# Substitutions in a minibinder against a Rhodobium protein

The target was a putative restriction endonuclease domain-containing protein from Rhodobium, or possibly one domain of it, and the binder was a helical miniprotein of 63 residues.

Target: MGEMAHVQMTAAEFLAWHEGRDDKWELVGGFPVQMMTGATRRHDQVVVNTLVELRNALRGSPCWPTTDNITVFTGHGANVRRPNVTVDCGAFVGTDLQANDPRMVVEVLSKSTRAFDQVQKLEEYKALDTLAYVLFLDTDAPRAKLYFRDASRLWDSRDFIGLDSVVELPELGAGLALVDLYDGLAFEADQPA

Starting binder: MRPRYTDDMLNDPFYRYNFRRYRDLFKEMLETGDFADFLFDEEEKEELREFLERMFEALRRER

The two are predicted to dock like this:
Amino acid sequence: MGEMAHVQMTAAEFLAWHEGRDDKWELVGGFPVQMMTGATRRHDQVVVNTLVELRNALRGSPCWPTTDNITVFTGHGANVRRPNVTVDCGAFVGTDLQANDPRMVVEVLSKSTRAFDQVQKLEEYKALDTLAYVLFLDTDAPRAKLYFRDASRLWDSRDFIGLDSVVELPELGAGLALVDLYDGLAFEADQPA
Amino acid sequence: MRPRYTDDMLNDPFYRYNFRRYRDLFKEMLETGDFADFLFDEEEKEELREFLERMFEALRRER
């Protein structure tokens, strides 16, 4: 018997398995993957700043930013992701564990992030029809990459480099200034002349 | 200092399954050399290139 045994889960099996657990897991291609533990204070601060700026910008709209406690179904319902921030414009049901109309996801990159994993994740998000935006934020420098849909609904991207940059999100009526997203962080390359 | 990709990952069911799922995308990335869609430095892009090449070779041998 030399064949590997594959134990893959459906989303329903995964959610039942995850119920009542204190740790956080994602489901990717049927494989439960434990979320990064030990995220740094810098990573946490960028997530907090992003939540604050989005909450303020979205006040009065039906859309709310959520933390990584809220799941996003990708892969035509077969995958379960926990973006660092999700903007959900769906019906607010306080007992739900998932976003109901996710319009934007934000991923804050860490030193443990691998490009292979991000390629996969990005393709999952691009295939999710409700998303207008996917935003990647670096923690080691004040820079971001925004994926957005053009007029033909094809994905395009734009880089934002430096604290003077502003990520415009016209479909949400919002703008995210990098100076605000990176508030409180110091960067090693920011030595004044 | 530590490599982002190790030999054990070539046999990891998660990486093998997900590599096959996005095989055409990874093949295009290798053929064009275009990794511009990500916030990663050139060292990380080169590590990914080497890993993808080893994955393609490993899976080709499993006929």

The target's site centred on a helix from A115 to E124 and the loop before it, which includes R114. Strands nearby carried V28, F31 and V33 in one patch, and L109, F136 and R143 to Y147 in another.

All structures and effects on binding came from computational prediction, not measurement. Each mutant was compared with the template, the best design up to that point. Substituted residues always belong to the binder, and their contact partners to the target.

## F14Y/F38G/L48R

F14, in helix 2, rested on the target's V28, F31 and V33. Loop residue F38 touched Q118, V119 and L122, and L48, in helix 3, touched A115 and F116. Scoring this mutant suggested much poorer binding, and no reliable bound structure emerged. Removing a ring and placing a charge against nonpolar groups were both plausible causes.

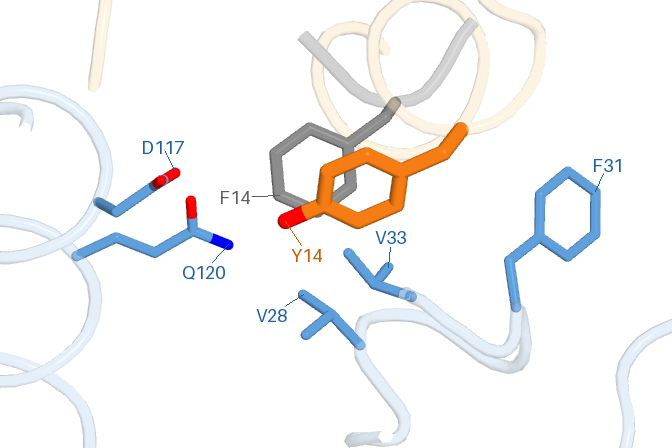
F14Y near the target's V28, F31 and V33, with the old side chain gray, the new one orange and target residues blue. In every panel, a dashed line is a polar contact in that particular model; some don't hold up in repeat predictions, and the text doesn't count them.

## F14Y/D37V

F14 lay on the V28 patch, while loop residue D37 touched the target's Y147 and hydrogen-bonded to it through the backbone. The mutant was predicted to engage the target more strongly and became the template. Y14 retained V28 and V33, and V37 kept the backbone bond, which needs no particular side chain. F38 also reached F136, and L39 reached D138, so the loop may have seated better. Tyrosine at 14 was evidently acceptable, which pointed to F38G or L48R for the previous loss.

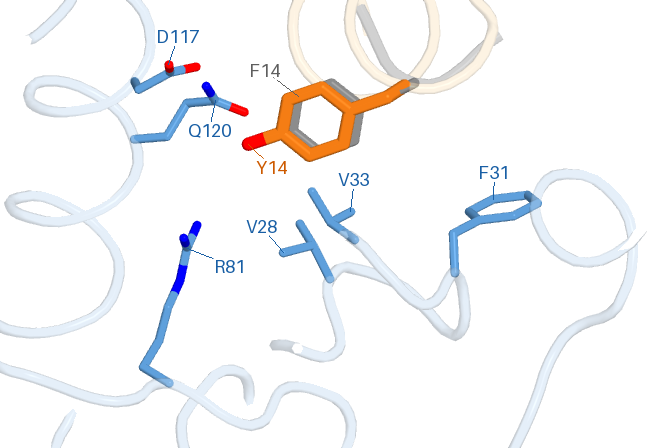
F14Y beside the target's V28, F31, V33 and Q120.

## M9L/Y15T/F51Y

M9, in helix 1, touched the target's R114. Y15, in helix 2, hydrogen-bonded to R114 and, like F51 in helix 3, contacted F116. The mutant's affinity was estimated to be far below the template's. All three kept their packing partners, but T15 lost the hydrogen bond, probably because threonine is too short.

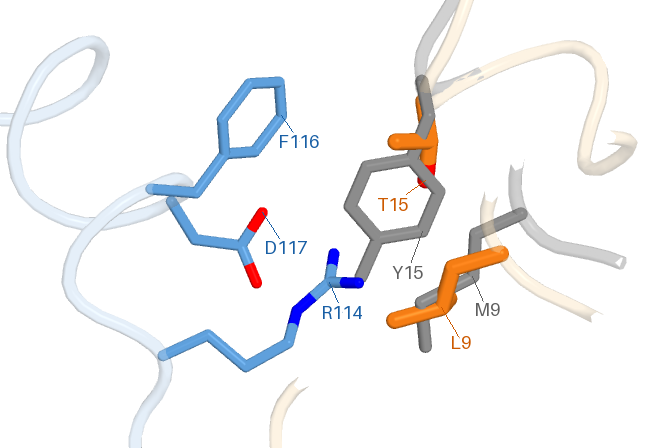
Y15T and M9L near the target's R114, F116 and D117.

## F26V/F38Y

F26, in helix 2, covered the target's F116 and V119, and F38 touched Q118, V119, L122 and F136. Scoring suggested much weaker binding. Y38 left the target helix and lay against F136 and R143 to K145. V26 kept both partners, though its smaller side chain presumably covered them less well.

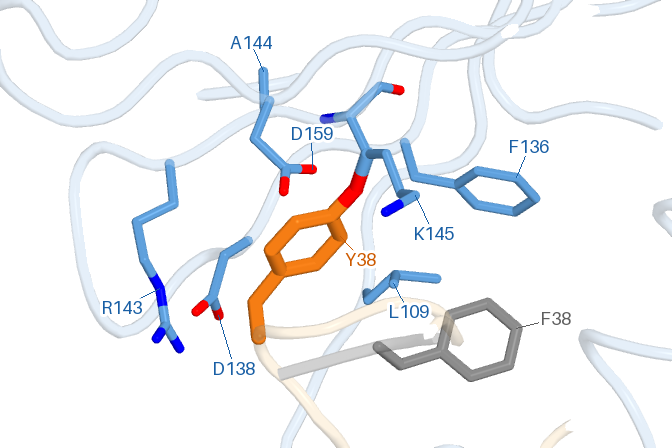
F38Y near the target's F136, R143 and K145, with the old binder laid onto the new pose.

## R4E/L39M/L48M

R4, in the N-terminal loop, made a backbone hydrogen bond to the target's R114. L39 lay along L137, D138 and R143 to K145, and L48 touched A115 and F116. The mutant was predicted to engage the target less strongly. M48 kept its partners, but E4 and M39 only grazed the target, suggesting that both loops had loosened.

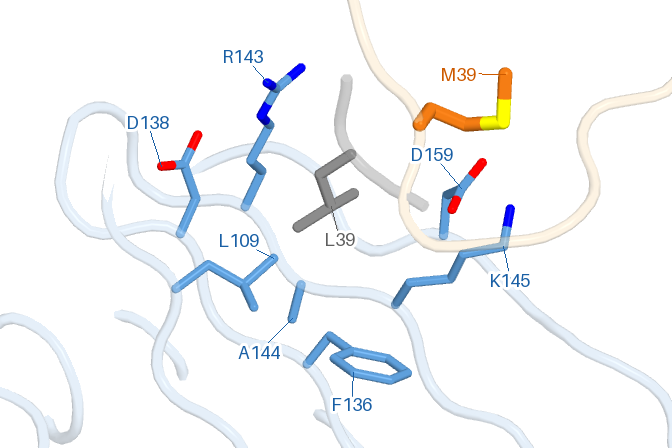
L39M beside the target's F136, R143 and K145.

## N18D/F19E

Both helix 2 residues touched the target's F116, and N18 also met Q120. Estimated affinity fell far below the template's, and the binder could not be placed with confidence. Two carboxylates beside an aromatic ring would probably shed water with little in return.

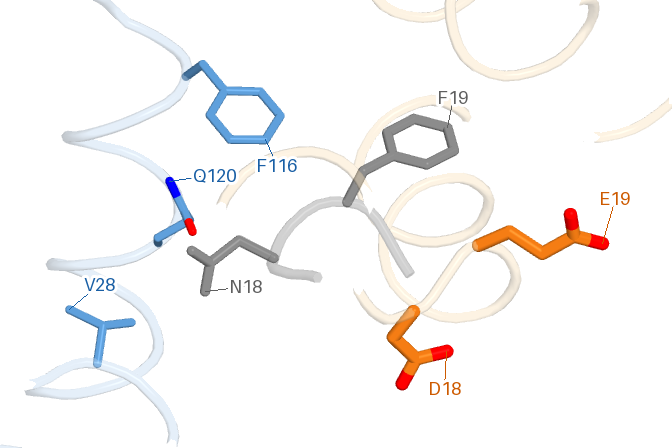
N18D and F19E near the target's F116 and Q120, with the mutant laid onto the earlier design's pose.

## L25A/F40W

L25, in helix 2, touched the target's V119 and E123, and loop residue F40 touched A115 and Q118. Scoring suggested poorer binding. A25 lost V119 and W40 lost Q118. Alanine may have been too small or tryptophan too bulky.

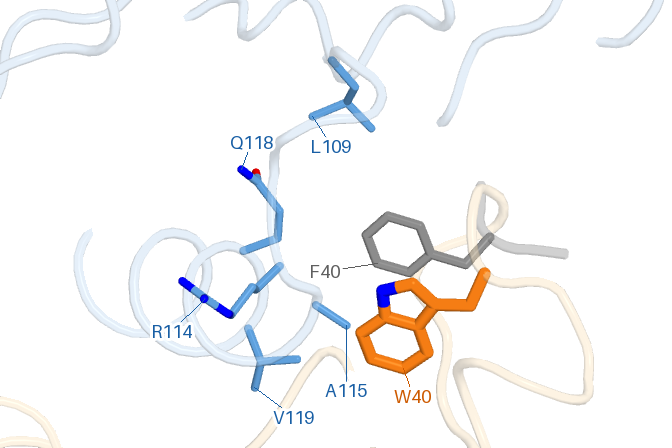
F40W beside the target's A115, Q118 and V119.

## R21S/L39F

R21, in helix 2, brushed the target's G29 and N79, while L39 lay along the strands and made a backbone hydrogen bond to R143. The mutant was predicted to engage the target about as strongly as the template, which was retained. S21 had no lasting contact. F39 lost the bond but reached L109 and F136, perhaps an even exchange.

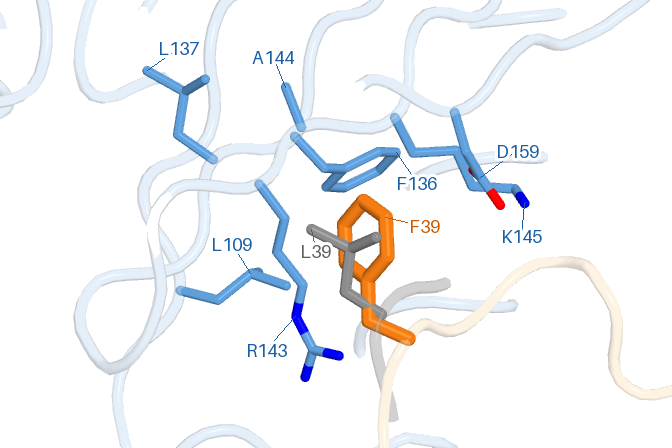
L39F near the target's L109, F136 and R143.

## R4Q/V37E

R4 and V37 made backbone hydrogen bonds to the target's R114 and Y147, respectively. Affinity was estimated to be close to the template's, and neither substitution was kept. Q4 only skimmed R114, whereas E37 kept its bond and added side-chain contact with Y147. Both positions appeared to allow some variation.

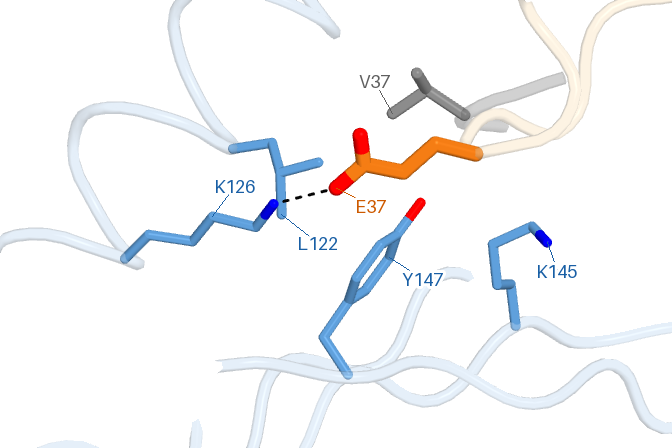
V37E near the target's K126, K145 and Y147.

## Y5D/N18S/F38K

Y5, in the N-terminal loop, lay against the target's R114 and F116 and hydrogen-bonded to the backbone of A115 and F116. N18 touched F116 and Q120, and F38 sat between the target helix and F136. Scoring suggested much poorer binding. S18 hydrogen-bonded to Q120, but D5 lost steady contact and K38 merely brushed K145. Exchanging two well-seated rings for charges was the likely cost.

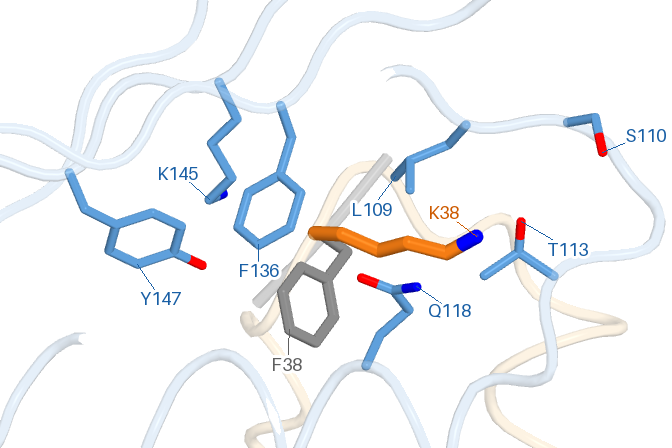
F38K near the target's Q118, F136 and K145.

## F26M/F38L

F26 covered the target's F116 and V119, and F38 touched Q118, V119, L122 and F136. The mutant was predicted to engage the target less strongly. M26 kept both partners, but L38 held only F136. Hydrophobicity alone seemed not to replace phenylalanine's broad face at one or both positions.

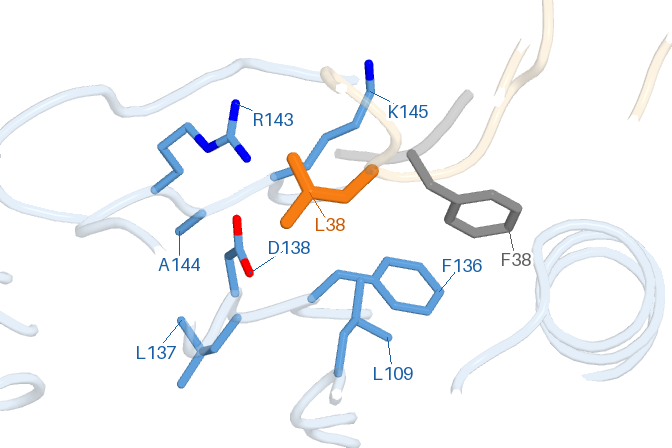
F38L beside the target's L109, F136 and R143.

## Y22L/L25V

In helix 2, Y22 touched the target's Q120 and E123, and L25 touched V119 and E123. The mutant's affinity was estimated to be higher, and it became the template. L22 kept both partners and V25 kept E123. The binder's R21 gained a salt bridge with E124, and its Y17 reached Q8, so the smaller side chains may have let helix 2 settle more favorably.

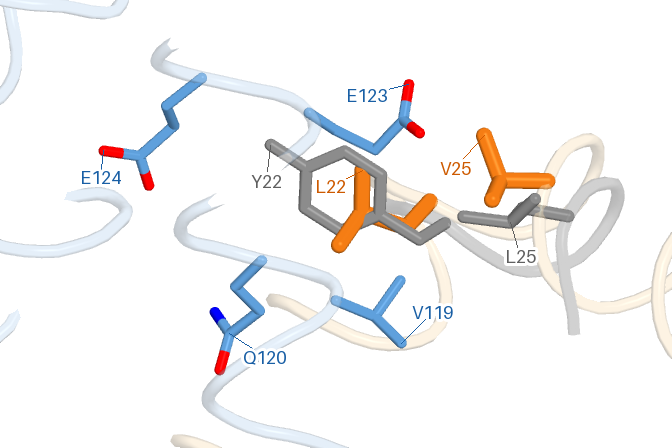
Y22L and L25V against the target's V119, Q120, E123 and E124.

## R4W/V25H/F26L

R4 was bonded to the target's R114, V25 touched E123, and F26 covered F116 and V119. Scoring suggested much poorer binding. W4 touched S112 and R114 without the backbone bond, H25 kept E123, and L26 lost V119. This fitted a need for phenylalanine at 26, although that position was never changed alone.

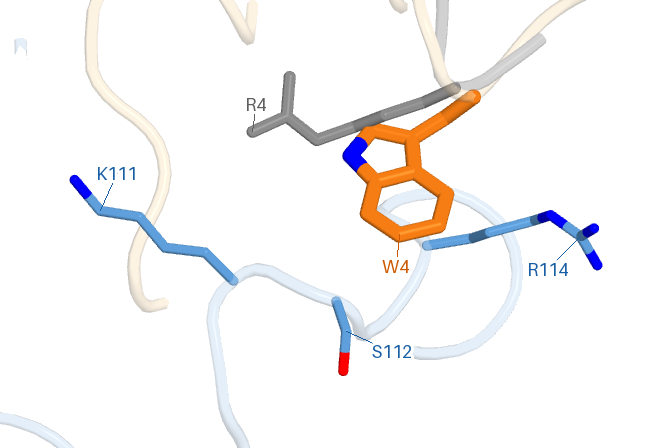
R4W near the target's K111, S112 and R114.

## N18F/V37E

N18 touched the target's F116 and hydrogen-bonded to Q120, and V37 made its backbone bond to Y147. The mutant was predicted to engage the target far less strongly. F18 reached V28 and G29 but lost the hydrogen bond, and the binder's R21 lost its salt bridge. E37 sat near the like-charged D159. Since V37E had been tolerated on an earlier template, the bulky ring at 18 was the likelier cause.

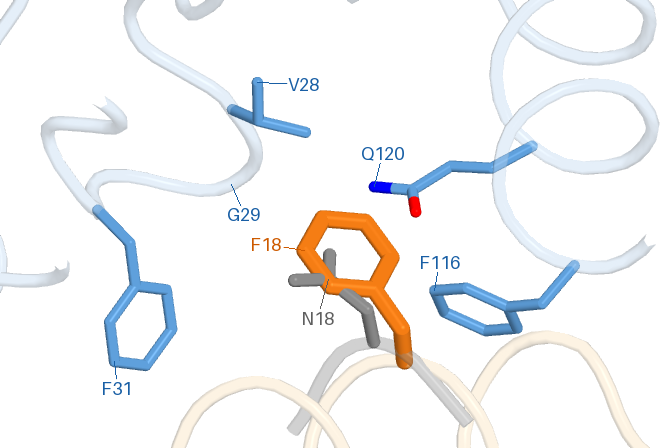
N18F among the target's V28, G29, F116 and Q120.

## R4M/L39Q/F40I

R4 was bonded to the target's R114, L39 lay against L109 and the strands around R143, and F40 touched A115 and Q118. Affinity was estimated to be higher, and the mutant became the template. M4 kept the backbone bond and added contact with S112 and R114. Q39 made a backbone bond to Q118, I40 rested on A115, and F38 gained backbone bonds to Q118 and R143. This rearranged loop may have outweighed the loss of the binder's L48 and L52 contacts with F116.

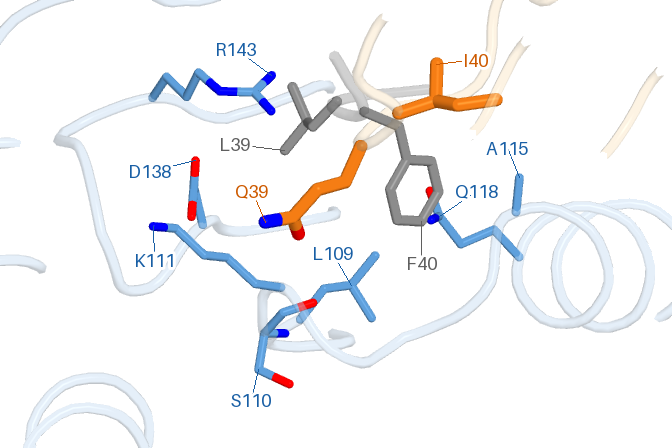
L39Q and F40I near the target's A115, Q118 and R143.

## M4R/Y17V/Q39L

M4 touched the target's S112 and R114, Y17 in helix 2 touched G29 and F31, and Q39 was bonded to Q118. Scoring suggested essentially unchanged binding, so the template stayed. R4 kept the backbone bond, V17 kept F31, and L39 returned to L109, D138 and R143. Reversing two of the previous substitutions cost little, hinting that F40I mattered, though Y17V clouded the comparison.

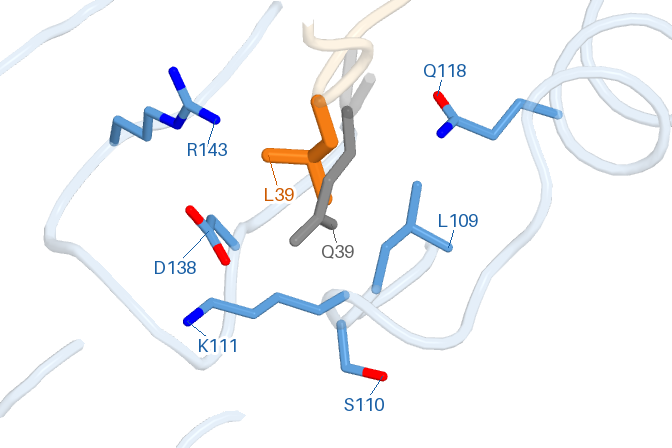
Q39L near the target's L109, Q118, D138 and R143.

## M4D/Y14H/E44D

M4 touched the target's S112 and R114. Y14 covered M1, V28, F31 and V33 and hydrogen-bonded to Q120, while E44, in helix 3, hydrogen-bonded to the backbone of A115. The mutant was predicted to engage the target far less strongly. D4 kept only its backbone bond, H14 held only F31, and D44 lost steady contact. The shorter side chains probably could not reach their former partners.

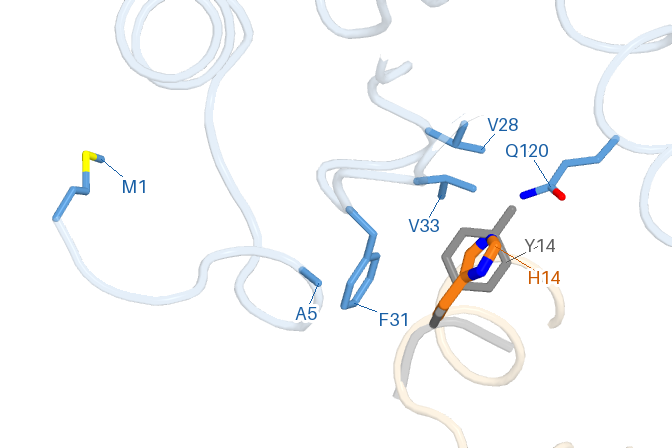
Y14H near the target's V28, F31, V33 and Q120.

## The resulting design

The best design overall carried R4M/F14Y/Y22L/L25V/D37V/L39Q/F40I. It was predicted to bind far better than the starting binder, with a confidently modelled interface.

Final binder: MRPMYTDDMLNDPYYRYNFRRLRDVFKEMLETGDFAVFQIDEEEKEELREFLERMFEALRRER

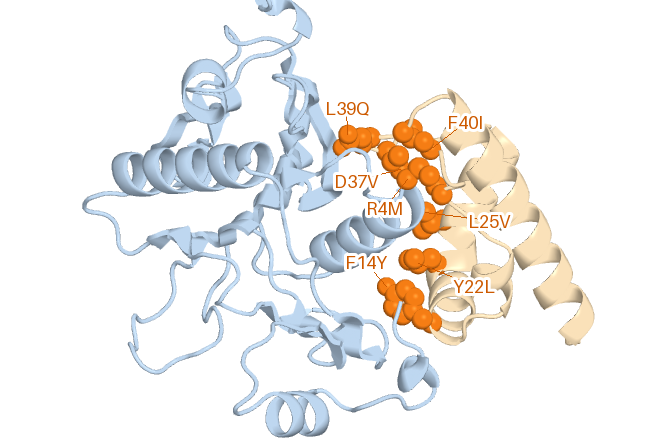
The final complex, with the target pale blue, the binder pale orange and side chains that differ from the start as orange spheres.

## What the target wanted from a binder

Because substitutions came in groups, preferences at single positions remain inferences. The predictions favored an aromatic cluster around the target's F116, supplied by the binder's Y5, Y15, F19, F26 and F51, with the two tyrosines also making hydrogen bonds. They favored a large ring at 14 over the target's V28, F31 and V33, and phenylalanine at 38, which finally lay against L109, F136 and their neighboring strands.

Around this core, they favored asparagine at 18 beside the target's Q120, moderate aliphatic side chains at 22, 25 and 40, and glutamate at 44 to reach the backbone of A115. Positions 4, 37 and 39 bonded through their backbones and accepted several side chains, although both mutants with an acid at 4 lost predicted affinity.

The changes to avoid were charges against the target's F116, smaller side chains or charges in place of the core rings, and extra bulk at 18. Every mutant that replaced the binder's N18, F26 or F38 was predicted to bind worse.